# Editing a minibinder against tRNA pseudouridine synthase B

The starting design is a 66-residue minibinder set against tRNA pseudouridine synthase B from Veillonellaceae.

Target sequence: MDGIINVLKPSGMTSFDVIAKLRKIYGQKKIGHGGTLDPMAAGVLPVFLGKATRIIEYASIDKKTYEAEFIMNIETDTEDMTGKVISTSNEKPSDEAWYSALNRFKGKIMQVPSQYSAIQINGERAYKTARKGQKVNIPAREVNIEKLEIRSIEYPYIRISVTCSAGTYIRALGRDLGKSVKCPLTMSFLLRTKMGPFDIENAVTLEEINENPYDCVQKELGDFVSHLPRIKLDESNGKGFLQGKRILQKMNDCEIIAVYGEEGTLLGIAEMKKGVLHPRKVLQEV

Starting binder: MSERARELMRRLIKAVREDDWLKLIDDMWELKYVDYMVYLVIAAYLNKHGDDDPEAFAKFVNGLLQ

A model of the two together, with the target as the first chain:
Amino acid sequence: MDGIINVLKPSGMTSFDVIAKLRKIYGQKKIGHGGTLDPMAAGVLPVFLGKATRIIEYASIDKKTYEAEFIMNIETDTEDMTGKVISTSNEKPSDEAWYSALNRFKGKIMQVPSQYSAIQINGERAYKTARKGQKVNIPAREVNIEKLEIRSIEYPYIRISVTCSAGTYIRALGRDLGKSVKCPLTMSFLLRTKMGPFDIENAVTLEEINENPYDCVQKELGDFVSHLPRIKLDESNGKGFLQGKRILQKMNDCEIIAVYGEEGTLLGIAEMKKGVLHPRKVLQEV
Amino acid sequence: MSERARELMRRLIKAVREDDWLKLIDDMWELKYVDYMVYLVIAAYLNKHGDDDPEAFAKFVNGLLQ
């Protein structure tokens, strides 16, 4: 089976749990996903089957949108509600205080990832340190917050919508927002509603996939690279491209270009360099 | 870490070396209930790197075993 599935990952499963289940359903090893979701998070997890795994890095999946909920006045060791409560307080900032503070986190900001997130970044070292109960020292990283909106403030809960770049840690964003108004925030809910072209409205559950595995697979891969510049090759040049041949084309240089056949089928990904189309990924056999 | 977890971790290494991805899945599922923190670390590795390089996987898991 080759193609892409817009999977709705349930809360409580790891991204590996999803891949493992799909490997059993499709009876194949070649399955990957477009970006990890933490166990407590739910939402969009794009899954690539077989040959489609070759285009993961070119699919427009770097930009993500989340709905997050935080509870006021609780701190935990994990910065989410799966952790141990370490302190409580009774602060009640005005709605205006929350809206004003939110603006400081729009755009390019520096973020220190949570200790829980560090296990995924630093693997073996972070595991050994955390197992001993010691705090891992993690450097701040630059992230980009493209959109940041309060959905509701209903004491003790605040819900926000975040559109951000890869590497953004939503629990750390909540921690830092709460710090700026002197009212601790702990993440109680996280839902990824969009990842590039993949929207939660079109996501399928693992139960739906298990019942109708072939019906859930999107085979038209061109839809997922439609943001790239495109070129349409004639039949002869299309055959040459599928064989990995360089193709002469009068076109400006372009680092990444989506290559289509005359019938509109995505043939692969290439680079245009000095009038020559260089295949990078070929989706059809030679 | 328990002896059962260590046994499962050694079985994971063997499963990846033998390209027995069904056994890998079953042993990972059991490890999840035996030692959840170790499970999360190994699952994170598999999400990032996959299971196509048995010796890289073995090196990583042996580093956890001490």
């Amino acid at each position: 089976m080759d193609g892409i599935i817009n999977v709705l990952k349930p809360s409580g499963m790891t991204s590996f749990d999803v891949i493992a289940k799909l490997r059993k359903i499709y009876g194949q090893k070649k399955i990957g996903h477009g970006g990890t979701l933490d166990p407590m998070a739910a939402g969009v997890l794009p899954v690539f089957l077989g040959k489609a795994t070759r285009i993961i890095e070119y699919a427009s999946i770097d930009k993500k949108t989340y709905e997050a909920e935080f509870i006021m006045n609780i701190e935990t060791d994990t910065e989410d509600m799966t952790g141990k409560v370490i302190s409580t307080s009774n602060e009640k900032p005005s709605d205006e205080a929350w809206y004003s503070a939110l603006n400081r986190f729009k755009g390019k900001i520096m973020q220190v990832p949570s200790q829980y997130s560090a296990i995924q970044i630093n693997g073996e070292r972070a595991y050994k340190t955390a197992r001993k109960g010691q705090k891992v020292n993690i450097p701040a990283r630059e992230v980009n917050i493209e959109k940041l909106e309060i959905r509701s403030i209903e004491y003790p809960y605040i819900r926000i919508s975040v559109t951000c770049s890869a590497g953004t840690y939503i629990r750390a964003l909540g921690r830092d927002l709460g710090k700026s108004v002197k009212c601790p925030l702990t993440m109680s809910f996280l839902l990824r509603t969009k990842m590039g072209p993949f929207d939660i409205e079109n996501a399928v559950t693992l139960e739906e996939i298990n019942e109708n595995p072939y019906d859930c697979v999107q085979k038209e891969l061109g839809d997922f690279v439609s943001h790239l510049p495109r070129i349409k090759l004639d039949e002869s040049n299309g055959k040459g491209f599928l064989q990995g041949k360089r193709i002469l084309q009068k076109m400006n240089d372009c680092e990444i270009i989506a290559v289509y056949g005359e019938e509109g089928t995505l043939l692969g990904i290439a680079e245009m360099k000095k009038g020559v189309l260089h295949p990078r990924k070929v989706l059809q056999e030679v | 870490m328990s002896e059962r977890a260590r046994e499962l971790m050694r079985r994971l290494i063997k499963a990846v070396r033998e390209d027995d991805w069904l056994k890998l899945i079953d042993d990972m599922w059991e490890l999840k209930y035996v030692d959840y923190m170790v499970y999360l670390v190994i699952a994170a590795y598999l999400n990032k790197h996959g299971d196509d390089d048995p010796e890289a996987f073995a090196k990583f898991v042996n580093g956890l075993l001490q």

The binder's second helix lies along the target's F16 to K29 stretch. Its third reaches from T14 and H33 across to Y127, where the fourth also rests. Every structure and binding outcome here comes from prediction, and none has been measured. Each variant is compared with the baseline, the best design up to that point.

## 1. What does K32→F do?

The binder's K32, in helix 2, forms a salt bridge with the target's D17. Phenylalanine here brings a predicted loss, and the variant has no reliable docked position. A bulky, nonpolar ring probably sits poorly beside the aspartate.

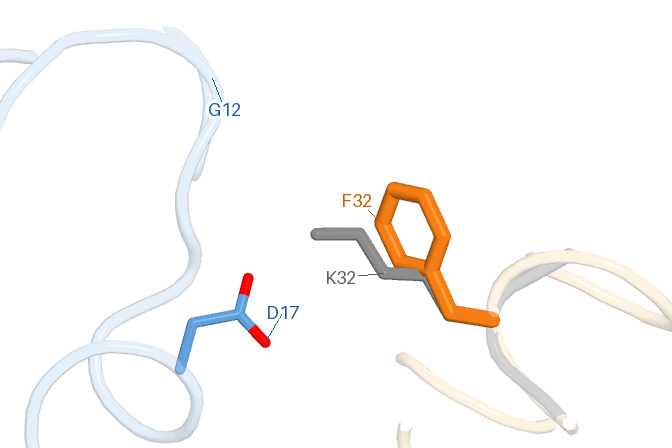
K32→F, overlaid on the earlier pose, near the target's G12 and D17, with the old side chain gray, the new one orange and target residues blue. Here and below, any dashes link polar atoms that lie close in one sampled model; the description keeps to bonds found in a majority of the models.

## 2. How does K32→A fare?

This edit also removes the bridge to the target's D17, leaving just a methyl group. Predicted binding holds level, so the baseline stays. A32 makes no lasting contact, but the binder's W29 now hydrogen-bonds to D17 and lies against the target's A20 and K21, which may compensate.

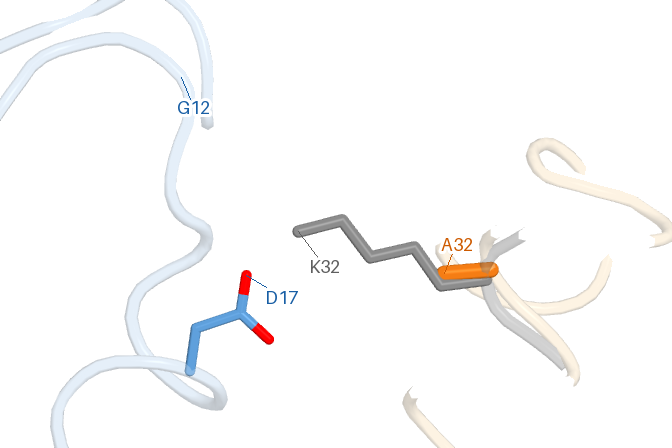
K32→A with the target's G12 and D17.

## 3. What follows from L64→N?

In helix 4, the binder's L64 rests against the target's E124 and Y127. The result is a predicted loss, with no dependable placement. A small polar amide likely cannot replace leucine's nonpolar contact with the tyrosine ring.

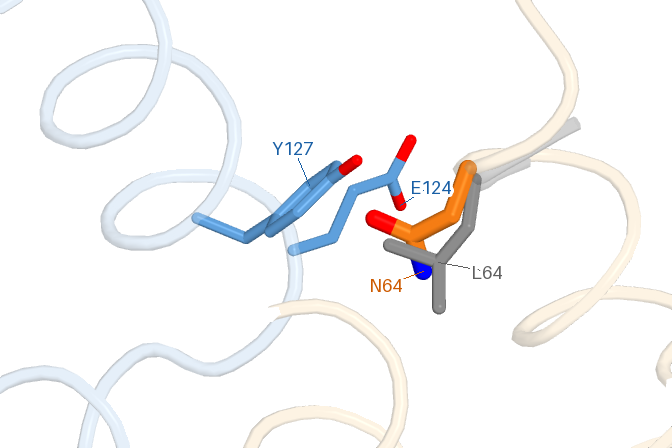
L64→N with the target's E124 and Y127.

## 4. What do L40→F and D51→E do together?

The binder's L40, in helix 3, only grazes the target's T14, P39 and Y116. Its loop residue D51 forms salt bridges with the target's R23 and K29, plus a backbone hydrogen bond to K29.

The pair yields a predicted gain and becomes the baseline. F40 nestles against the target's P39, Y116 and I119. E51 keeps the R23 bridge and leans on K29, while the binder's D52 loses its own bridge to K29. The ring may fill a nonpolar hollow better, but neither edit is tested alone.

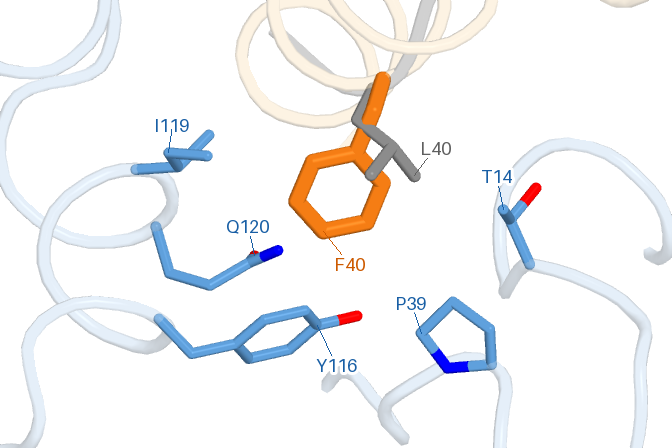
L40→F among the target's T14, P39, Y116, I119 and Q120.

## 5. What happens with Y39→N?

The binder's Y39, in helix 3, presses on the target's T14 and hydrogen-bonds to T14 and D17. A large predicted loss follows, and the binder's position becomes uncertain. Asparagine can form hydrogen bonds, but probably lacks the reach and packing surface needed here.

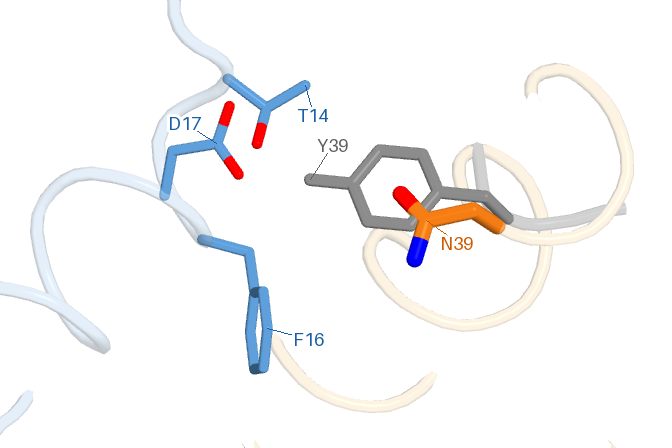
Y39→N, overlaid on the earlier pose, with the target's T14, F16 and D17.

## 6. How does L24→N compare?

The binder's L24, in helix 2, just brushes the target's R23. The variant suffers a large predicted loss and cannot be placed with confidence. So faint a contact does not explain this; the leucine may instead support the binder's own fold.

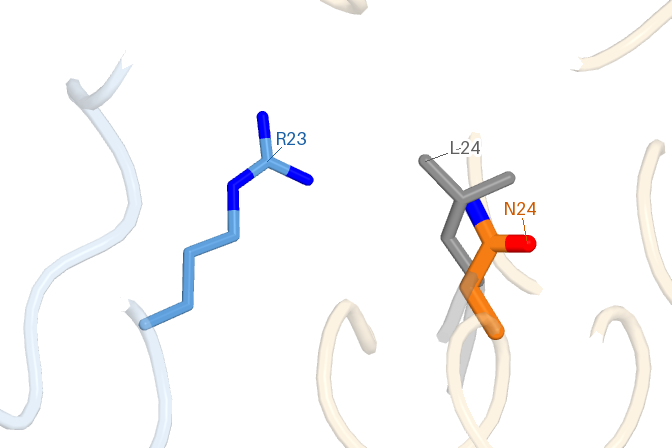
L24→N beside the target's R23.

## 7. What comes of M1→I with I25→K?

The binder's M1 hardly meets the target's Y127 and R131, while its I25, in helix 2, sits against the target's A20, R23 and K24. Together the edits cause a large predicted loss, leaving no trustworthy pose. Lysine beside two positive residues is a plausible cause, though the two edits' effects cannot be separated.

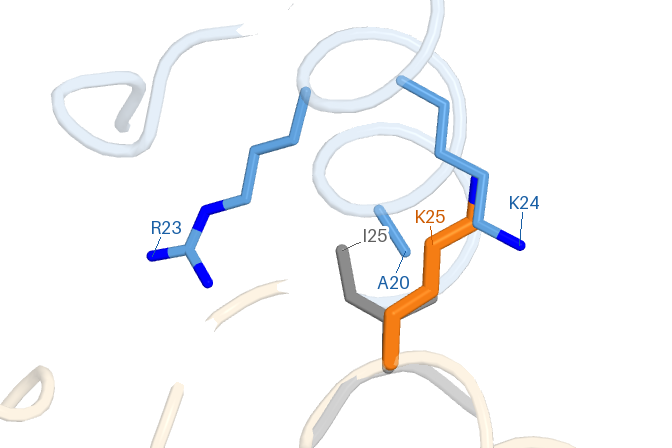
I25→K, overlaid on the earlier pose, with the target's A20, R23 and K24.

## 8. What does M37→E change?

In helix 3, the binder's M37 lies against the target's I119 and Y127. Glutamate delivers a large predicted gain and is carried forward. E37 only skims Y127, so the contacts leave the gain unexplained. Negative charge may suit a target helix bearing K128 and R131, although no salt bridge appears.

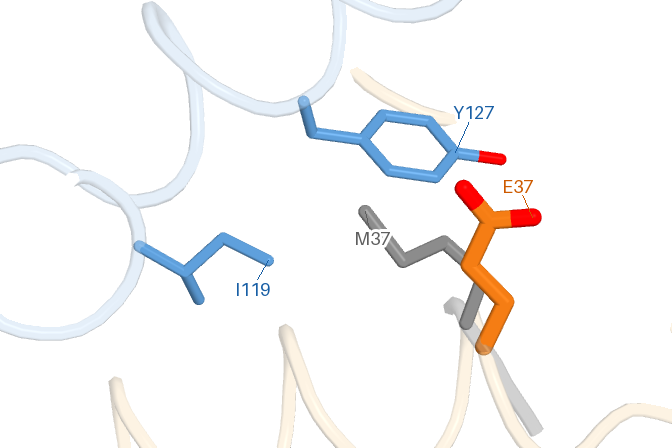
M37→E with the target's I119 and Y127.

## 9. What about I25→T?

The binder's I25 spans the target's A20, R23 and K24. Threonine gives a predicted loss. It retains only the A20 contact, suggesting that the site needs enough nonpolar bulk to meet the hydrocarbon stems of the arginine and lysine.

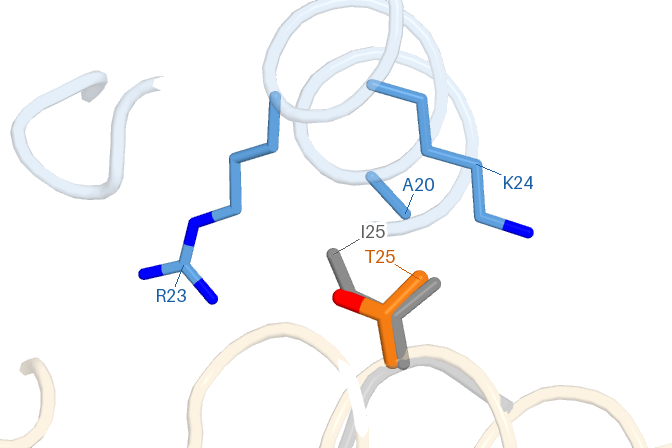
I25→T with the target's A20, R23 and K24.

## 10. Where does N47→D lead?

In the baseline, the binder's N47 in helix 3 touches the target's F16. The edit produces a large predicted gain and joins the baseline. D47 lies against the target's H33 and hydrogen-bonds to H33 and T36, whose polar groups probably suit a carboxylate.

Other binder contacts may contribute too. L22 picks up the target's K24, and W29 meets its A20 and hydrogen-bonds to D17.

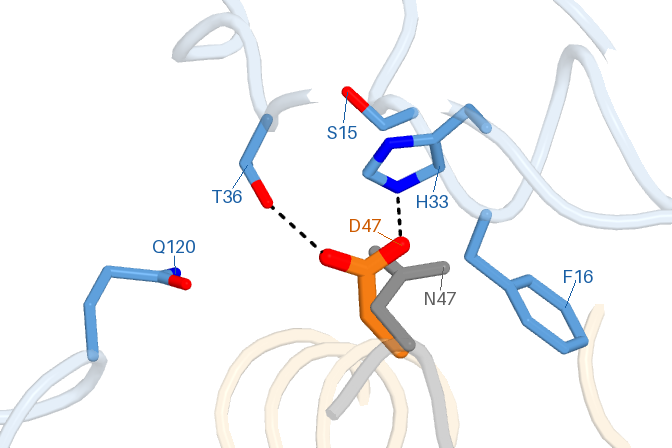
N47→D among the target's S15, F16, H33, T36 and Q120.

## 11. What is the effect of L22→Q?

The binder's L22, in helix 2, leans on the target's K24. There is no clear predicted change, and leucine stays. Q22 scarcely reaches K24, so this contact seems to contribute little.

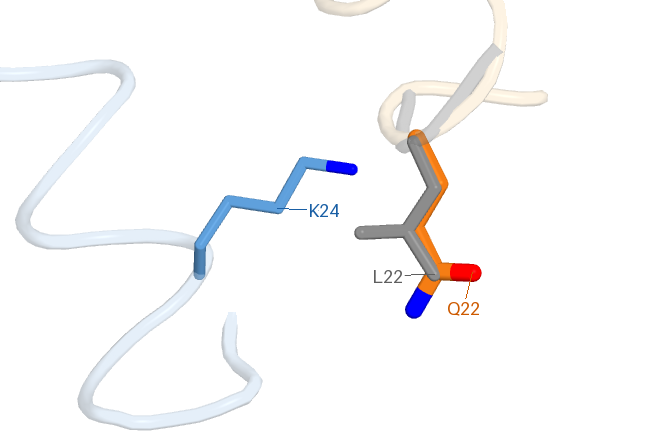
L22→Q beside the target's K24.

## 12. How does V38→W turn out?

The binder's V38, in helix 3, has only a glancing contact with the target's Y127. Predicted binding is about the same, and the edit is not kept. W38 finds no consistent partner, and the binder's V41 loses touch with the target's I119. The extra bulk apparently has no pocket to fill.

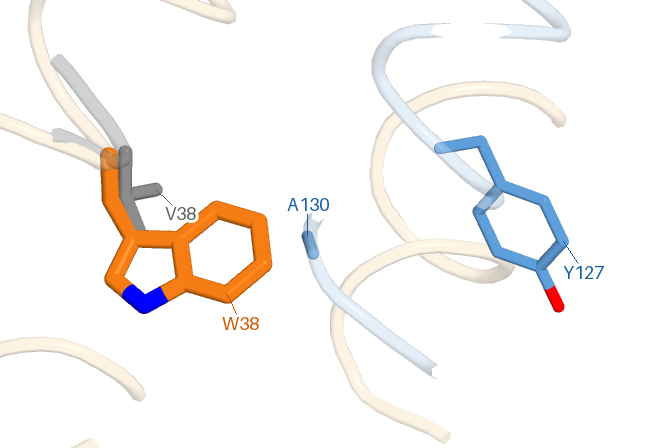
V38→W near the target's Y127 and A130.

## 13. What results from K32→M with Y39→F?

The binder's K32 bridges to the target's D17. Its Y39 hydrogen-bonds to the target's T14 and D17 and rests on T14 and F16.

This pair incurs a large predicted loss. F39 keeps the packing but has no hydroxyl for hydrogen bonding, and M32 only brushes D17. Removing two polar partners of D17 at once may be the problem. The earlier tolerance of K32→A points toward the hydroxyl, but neither edit is isolated.

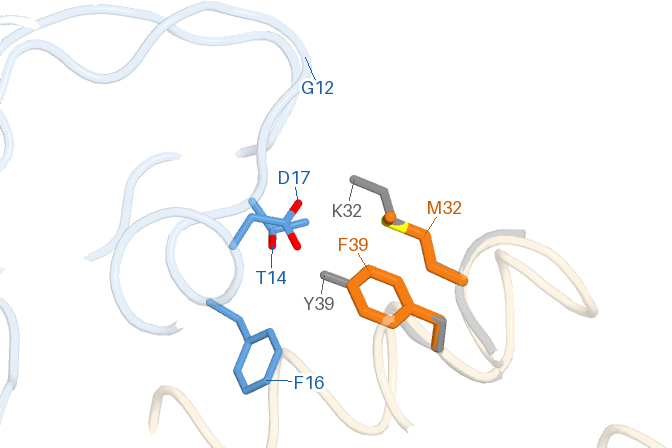
Y39→F and K32→M with the target's G12, T14, F16 and D17.

## 14. What does E51→K bring?

The binder's loop residue E51 pairs with the target's R23 and lies against K29. Reversing its charge ends in a large predicted loss. K51 still touches K29, but places a positive charge near R23, likely turning attraction into repulsion. The binder's D47 gains contact with the target's F16, while its W29 loses the target's D17, A20 and K21.

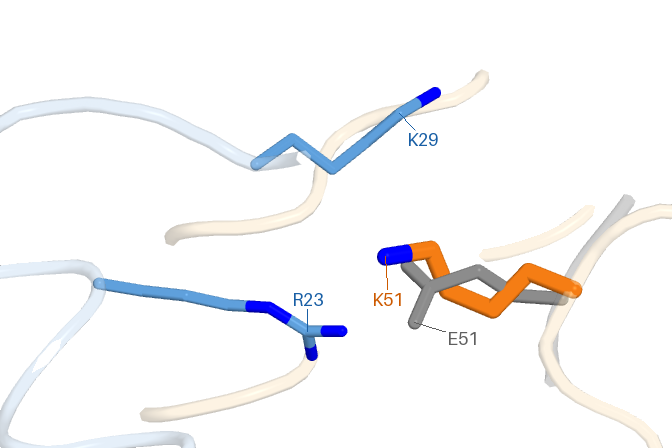
E51→K with the target's R23 and K29.

## 15. What happens on making F60→Y?

In helix 4, the binder's F60 covers the target's G123 and E124. The prediction is essentially unchanged, so phenylalanine remains. Y60 keeps both contacts and adds a hydrogen bond to the backbone of E124. That bond may do little more than repay the cost of pulling the hydroxyl out of water.

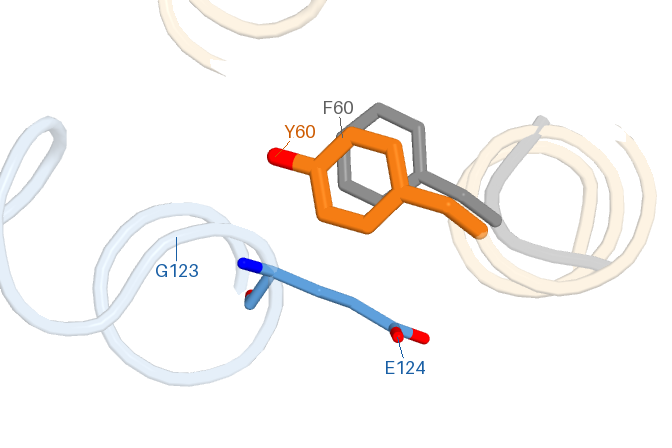
F60→Y with the target's G123 and E124.

## 16. How does D47→L play out?

The binder's D47 touches the target's H33 and hydrogen-bonds to H33 and T36. With leucine comes a predicted loss. L47 contacts the target's S15, F16 and H33 but cannot make those bonds, and the binder's W29 loses the target's D17, A20 and K21. Since aspartate also outperforms asparagine, this site seems to favor a charged hydrogen-bond acceptor over nonpolar packing.

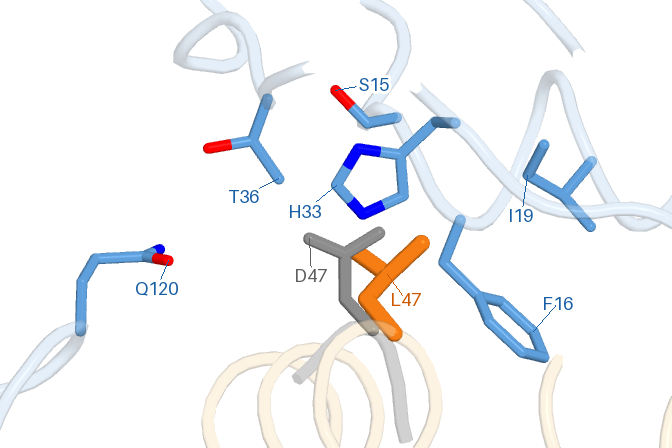
D47→L among the target's S15, F16, I19, H33, T36 and Q120.

## What does this target want from a binder?

The best design is variant 10, carrying M37→E, L40→F, N47→D and D51→E. It shows a large predicted gain over the start, with a confidently modelled interface.

Final binder: MSERARELMRRLIKAVREDDWLKLIDDMWELKYVDYEVYFVIAAYLDKHGEDDPEAFAKFVNGLLQ

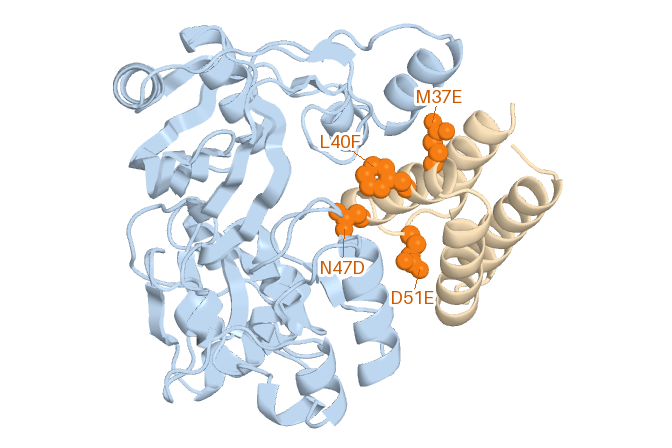
The final complex, with the target pale blue, the binder pale orange and side chains that differ from the start as orange spheres.

The predictions favor acidic binder residues at 47, facing the target's H33 and T36, and at 51, facing its R23. They also favor glutamate at binder position 37, for reasons the contacts do not reveal. Binder position 39 does best with tyrosine, which offers both a ring and hydrogen bonds to the target's T14 and D17.

Nonpolar binder residues carry much of the rest. I25 meets the target's A20 and R23, L64 meets its Y127, and F40, introduced alongside E51, meets its P39, Y116 and I119. The binder's L24 matters despite minimal contact. Its W21, M28 and W29 also line the modelled interface, though no variant tests them.

On the binder, the predictions argue against positive charge near the target's R23, small polar residues at 24, 25, 39 or 64, phenylalanine at 32 and leucine at 47. Binder positions 22, 38 and 60 tolerate the edits tried, without a predicted gain.